Point mutations in a minibinder against a bacterial YdhG-like domain-containing protein

The starting design was a 68-residue minibinder that lay against its target, a bacterial YdhG-like domain-containing protein, mainly by way of its second helix. All structures and effects on binding described here came from computational prediction, and none was measured in a laboratory.

Target sequence: MDTFNTFLETIDNDKHKATLSEVLNWIADTFPNLKTTIKWNQPMFTDHGTFIIGFSVAKQHFSIAPEAKALKEYTQQIEAAGYSQTSNLFRIKWSQDVNYTLLKSIIQYNIDDKSHCDTFWRP

Starting binder sequence: QSPAEMTPEQFEAEIEHLARLMVKSPHIGRQYVEMMRDMLADDPPASKQVKEIHARAEVLAKKLRAQQ

The two are predicted to dock like this:
Amino acid sequence: MDTFNTFLETIDNDKHKATLSEVLNWIADTFPNLKTTIKWNQPMFTDHGTFIIGFSVAKQHFSIAPEAKALKEYTQQIEAAGYSQTSNLFRIKWSQDVNYTLLKSIIQYNIDDKSHCDTFWRP
Amino acid sequence: QSPAEMTPEQFEAEIEHLARLMVKSPHIGRQYVEMMRDMLADDPPASKQVKEIHARAEVLAKKLRAQQ
């Protein structure tokens, strides 16, 4: 998790910083085999060198990028959780609760689906 | 400056990298820029940079192919 310290320090709002730090720590604790990296100045988790999930921040929300395939697989569950989404991202407002059951499912899906992936991104 | 906004050094390096990926394979280059766009979509200054990186990398890739 030290890898993400510089990124987290760019978040001016202390509550926003605490919320995202809690999410990132929860991922590291729940999936201890994932590695942390920074790409395009964004925090990312990888498994055996392949991208699993990444994060970005905005003023009113943070965004979760699980690649389009995973997003499409979980479109209905993301909607049911009350999160807005694009074809590539879903967004959790800083005022919303984080659905860790959903987050766990998405991460596990990518770990399983990409178990034989030898590139950083899905081909 | 936003959290995802690239420095001038990062920006120029991404143009070069993407152009070389495009020369190696248009498919690989396309996937790379789509993933960069996805990850930076929520940061408007960085999203603007991605559009510029893509446009400049296309120009550079054409120049590099002509030299082959």

On the binder's second helix, Tyr32, Met35, Met36, Met39 and Leu40 gathered around Trp40 in a target loop, and Met39 also reached the target's strands. Binder Gln31 and Asp38 added hydrogen bonds, and Asp42, just past the helix, formed a salt bridge. Near the binder's N-terminus, Pro3 rested on target Thr10, while Gln10 and the backbone of Glu5 hydrogen-bonded to target Asn41. Each round tested a mutation against the baseline, meaning the best design up to that point.

In round 1, introducing p.Gln31Asp gave far looser predicted binding. Gln31 had hydrogen-bonded to the backbone of target Arg122, whereas the mutant could not be placed reliably on the target. Aspartate is shorter, negatively charged and lacks the amide donor of glutamine, and its charge may have been unwelcome here.

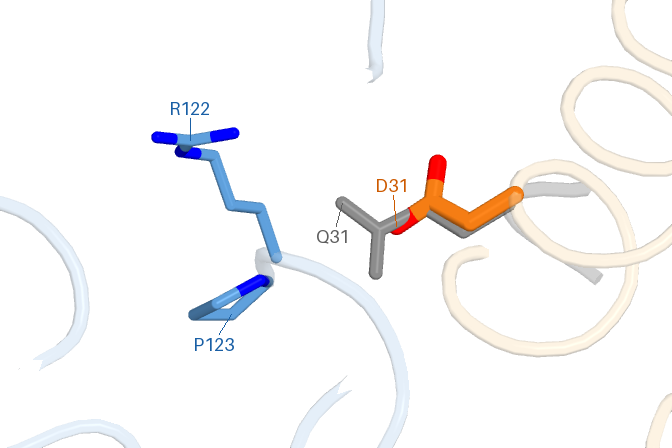
Binder p.Gln31Asp laid onto the baseline pose near target Arg122 and Pro123, with the old side chain gray, the new one orange and target residues blue. Dashes in these pictures mark polar contacts in a single prediction; the discussion ignores those that don't recur across predictions.

According to the prediction in round 2, p.Gln31Tyr made the binder no better or worse at holding the target. The ring gave up the hydrogen bond to target Arg122 and only grazed Glu67, Ala68 and Asn88. That bond therefore seemed dispensable, and its loss alone was unlikely to explain the aspartate result. The baseline kept Gln31.

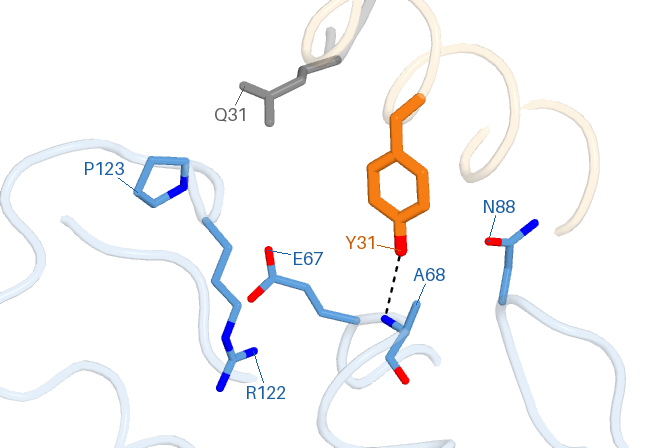
Binder p.Gln31Tyr with target Glu67, Ala68, Asn88 and Arg122.

In round 3, p.Asp42Leu made predicted binding weaker. Asp42 had formed a hydrogen bond with target Ser63 and a salt bridge with Arg91, while leucine merely brushed these residues and His61. Leucine is branched like aspartate but has no polar group, which probably made it a poor partner for this polar patch on the target's strands.

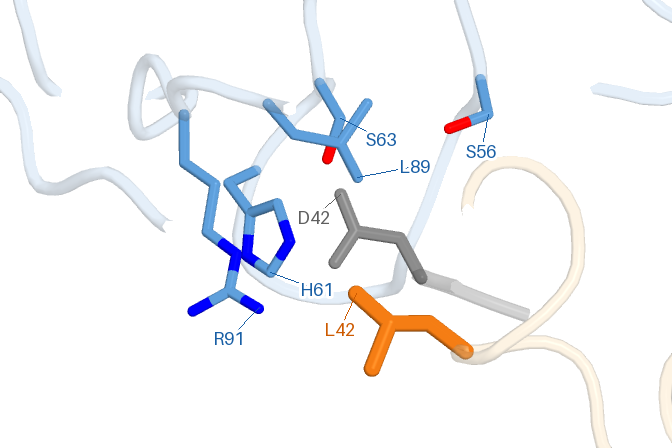
Binder p.Asp42Leu with target His61, Ser63 and Arg91.

When p.Glu14Gln was introduced in round 4, modelled binding became much looser. Glu14, in the binder's first helix, had made only glancing contact with target Trp40, whereas glutamine lay against the ring and hydrogen-bonded to it. Other contacts appeared too, but binder Met39 and Leu40 came away from Trp40, and Gln31 lost its bond to target Arg122. Because the two side chains are nearly the same size, the loss of negative charge was a plausible cause.

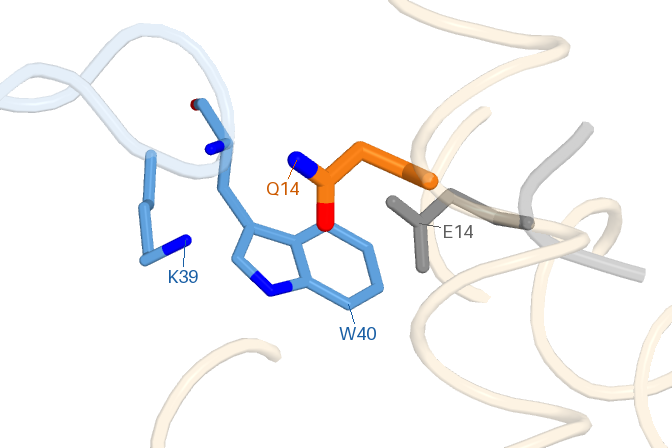
Binder p.Glu14Gln with target Lys39 and Trp40.

The prediction for round 5 was that p.Tyr32Trp made the binder far worse at holding the target. Tyr32 had both leaned on target Trp40 and hydrogen-bonded to it. The larger indole touched target Trp40 and Trp121 but made no such bond, and the binder shifted. Despite a new salt bridge from binder Glu14 to target Lys39, the bond from Gln10 to target Asn41 and the contact of Met39 with target Trp40 were lost. Both the bulk and the missing hydroxyl may have contributed.

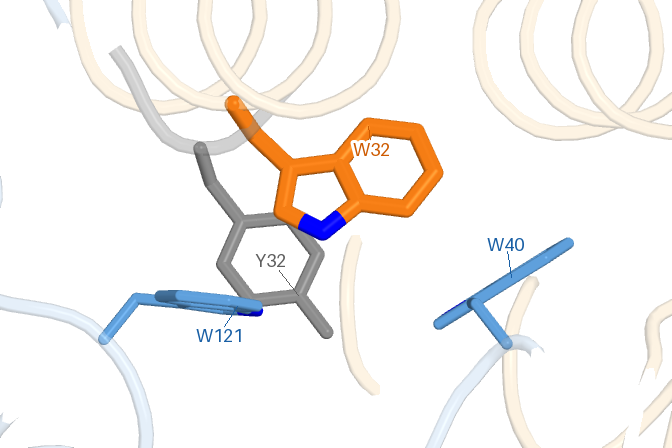
Binder p.Tyr32Trp with target Trp40 and Trp121, the baseline binder laid onto the mutant's pose.

In round 6, p.Tyr32Phe made computed binding much weaker. Phenylalanine lacks only the hydroxyl through which tyrosine could bond to target Trp40, yet no dependable pose emerged. Together with the tryptophan result, this suggested that an aromatic ring was insufficient and that the position needed a side-chain oxygen able to form hydrogen bonds. The starting design remained the baseline.

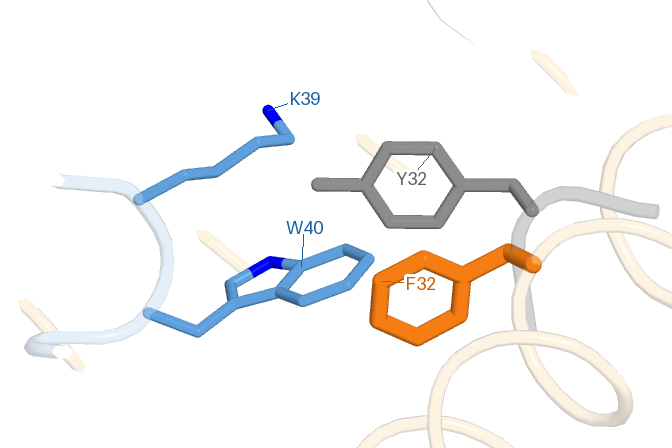
Binder p.Tyr32Phe laid onto the baseline pose beside target Lys39 and Trp40.

Introducing p.Pro3Arg in round 7 gave tighter predicted binding. From the binder's N-terminal loop, proline had reached only target Thr10. Arginine extended across target Phe7, Thr10 and Val57 and hydrogen-bonded to both the backbone and side chain of Thr10. Its long aliphatic stem probably covered a largely nonpolar patch that the compact proline could not. The mutation was carried forward.

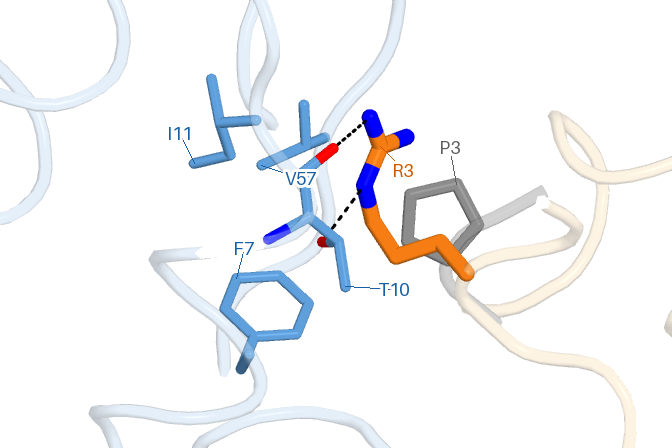
Binder p.Pro3Arg with target Phe7, Thr10, Ile11 and Val57.

In round 8, p.Glu14Met was predicted to make the binder much worse at holding the target. In this baseline Glu14 hydrogen-bonded to target Trp40, and methionine replaced that bond with nonpolar contact. Some contacts formed elsewhere, but binder Arg3 left target Phe7, and Met35 left target Trp40 and Glu67. As with glutamine, a neutral side chain appeared unable to stand in for the carboxylate.

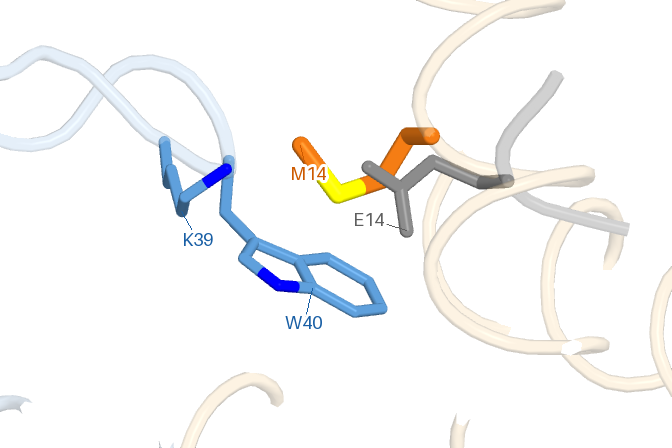
Binder p.Glu14Met with target Lys39 and Trp40.

In round 9, p.Arg3Phe left modelled binding essentially no different. Phenylalanine lost the hydrogen bonds to target Thr10 and the contact with Val57, but it lay against Thr6, Phe7, Thr10 and Asn41, and its backbone bonded to Asn41. Covering this part of the target helix thus seemed to matter more than carrying a positive charge. Arg3 was retained.

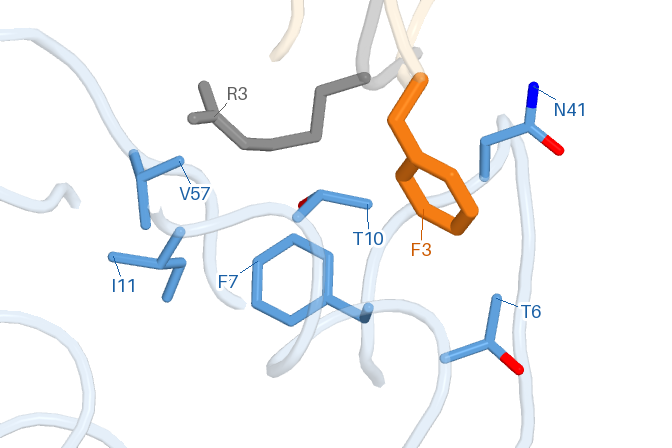
Binder p.Arg3Phe with target Thr6, Phe7, Thr10, Asn41 and Val57.

With p.Met6Phe introduced in round 10, predicted binding tightened. Met6, also in the N-terminal loop, had only skimmed target Asn41, whereas phenylalanine settled against target Trp40. A rigid aromatic ring is a good partner for an indole, and this apparently outweighed the loss of the hydrogen bond from binder Glu14 and the contact from Leu40 to the same tryptophan. Phe6 joined Arg3 in the baseline.

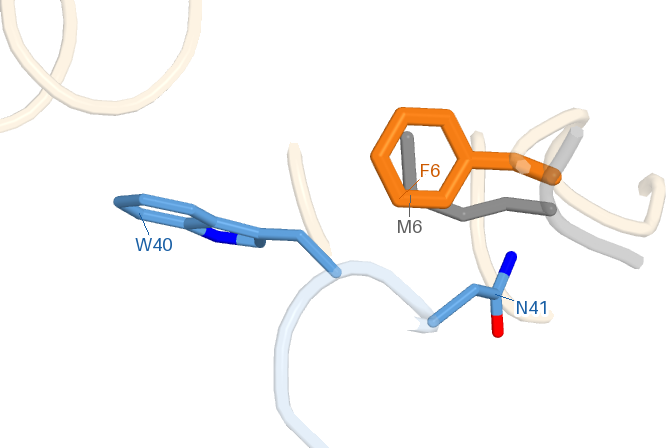
Binder p.Met6Phe with target Trp40 and Asn41.

According to the prediction in round 11, p.Glu14Met on this new baseline made the binder far worse at holding the target. Methionine again rested on target Trp40, which glutamate now scarcely reached, while binder Gln31 lost its bond to target Arg122 and Tyr32 its contact with target Lys39. A lost hydrogen bond to Trp40 could not be the reason this time. Longer-range attraction between glutamate and target Lys39 was one possibility, but the direct contacts did not explain so large an effect.

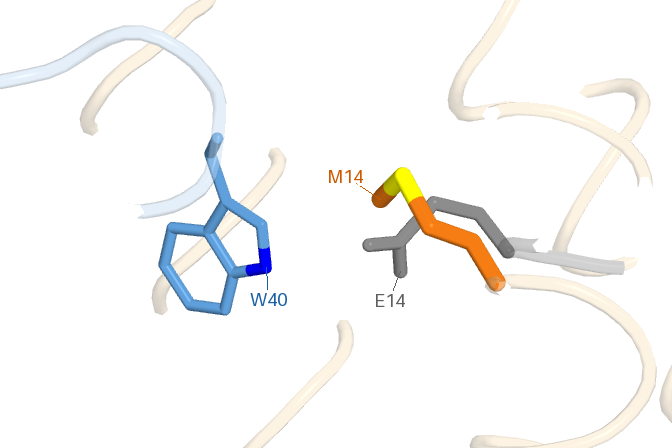
Binder p.Glu14Met with target Trp40.

In round 12, p.Tyr32Glu made predicted binding stronger. Tyrosine had touched target Lys39, Trp40 and Trp121 and hydrogen-bonded to Trp40. Glutamate stayed against both tryptophans, hydrogen-bonded to Trp121 and formed a salt bridge with Lys39. In addition, binder Glu14 regained its bond to target Trp40, and Ile28 met target Thr119 and Trp121. The result fitted the earlier inference that a polar oxygen counted for more here than a ring, with the complementary charge probably adding to the benefit. Glu32 entered the baseline.

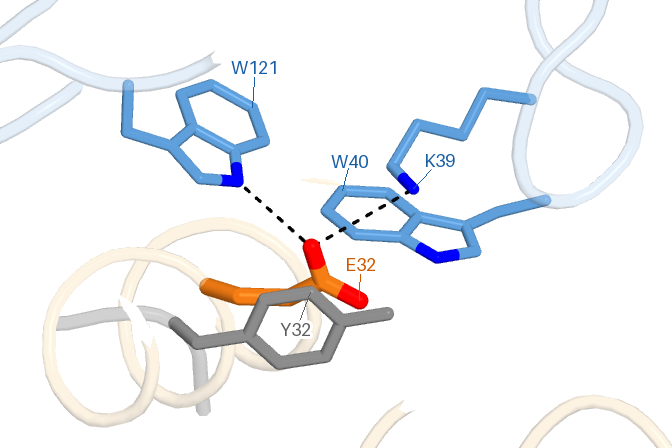
Binder p.Tyr32Glu with target Lys39, Trp40 and Trp121.

When p.Glu34Gln was introduced in round 13, computed binding held steady. Both side chains sat on the second helix at the rim of the interface, in marginal contact with target Asn88. Unlike the charge at binder position 14, this one seemed to matter little. Glu34 stayed.

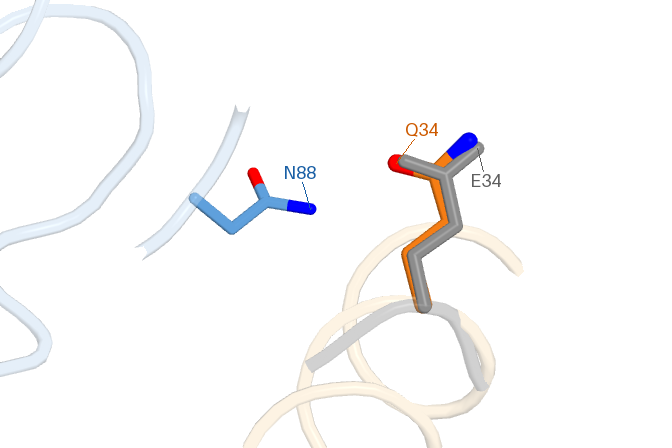
Binder p.Glu34Gln with target Asn88.

In round 14, the prediction showed p.Phe6Ser making the binder worse at holding the target. The small, polar serine gave up the contact with target Trp40 and only grazed Asn41. Binder Met35 and Met39 also lost touch with Trp40, and new hydrogen bonds from His17 to target Lys39 and from Glu32 to target Trp40 evidently did not compensate. This supported a role for Phe6 in enclosing the tryptophan, and it was kept.

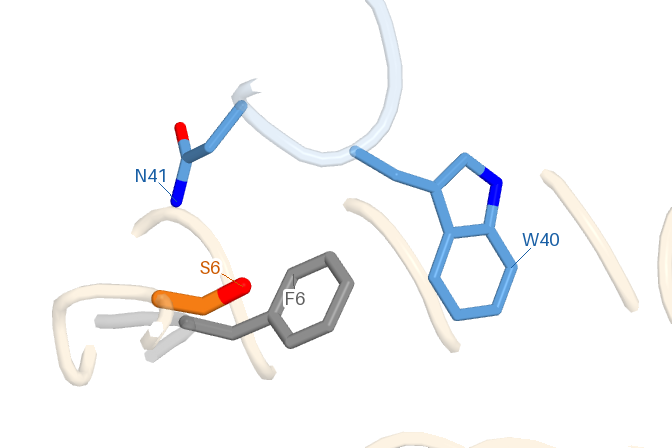
Binder p.Phe6Ser with target Trp40 and Asn41.

In round 15, p.Met35Asp made modelled binding far weaker. Met35 had occupied the middle of the interface, among target Trp40, Ala65, Glu67, Asn88 and Trp121, and the mutant had no trustworthy placement. Aspartate would probably have left this space unfilled while burying a negative charge close to target Glu67. The baseline was unchanged.

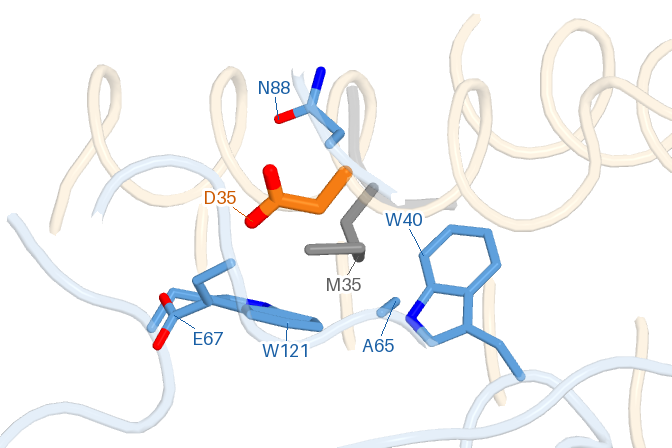
Binder p.Met35Asp laid onto the baseline pose among target Trp40, Ala65, Glu67, Asn88 and Trp121.

Introducing p.Gln31Arg in round 16 left predicted binding about the same. Arginine preserved the contact that glutamine now made with target Trp121 and added hydrogen bonds to the backbone of target Arg122 and Pro123. Binder Asp42 also recovered its salt bridge with target Arg91. Such bonds at the edge of an interface compete with water, which may be why they brought no clear gain. The mutation was not adopted.

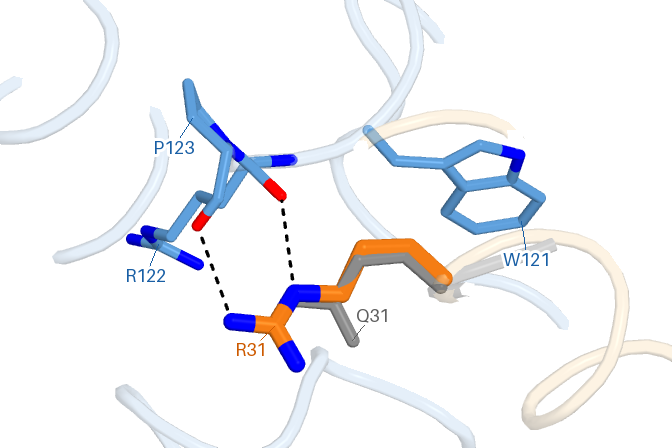
Binder p.Gln31Arg with target Trp121, Arg122 and Pro123.

The best design overall was p.Pro3Arg + p.Met6Phe + p.Tyr32Glu. It was predicted to bind far better than the starting design, and its interface was modelled with confidence.

Final binder sequence: QSRAEFTPEQFEAEIEHLARLMVKSPHIGRQEVEMMRDMLADDPPASKQVKEIHARAEVLAKKLRAQQ

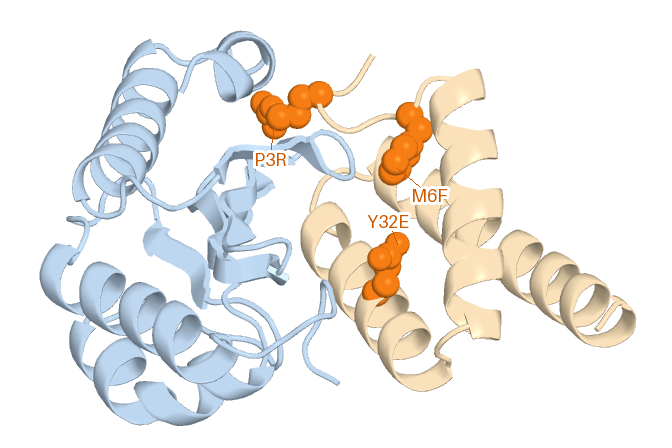
The final complex, with the target pale blue, the binder pale orange and the side chains that differ from the start as orange spheres.

Taken together, the predictions favored a binder that enclosed target Trp40 in nonpolar side chains and set acidic ones nearby. In the final model, binder Phe6, Met35, Met36 and Met39 formed that enclosure, although the last two were never mutated. Position 6 did best with an aromatic ring, and position 32 with a glutamate able to pair with target Lys39 and bond to Trp121. Position 3 favored a large side chain, either arginine or phenylalanine, over target Phe7 and Thr10. Glutamate was preferred at binder position 14 even when its contacts looked slight, and aspartate was preferred to leucine at position 42.

The predictions disfavored aspartate at binder positions 31 and 35, neutral replacements for Glu14, a ring without a hydroxyl at position 32, and serine at position 6. Position 31 tolerated tyrosine or arginine and position 34 tolerated glutamine, but none of these improved the expected binding, even where new hydrogen bonds appeared.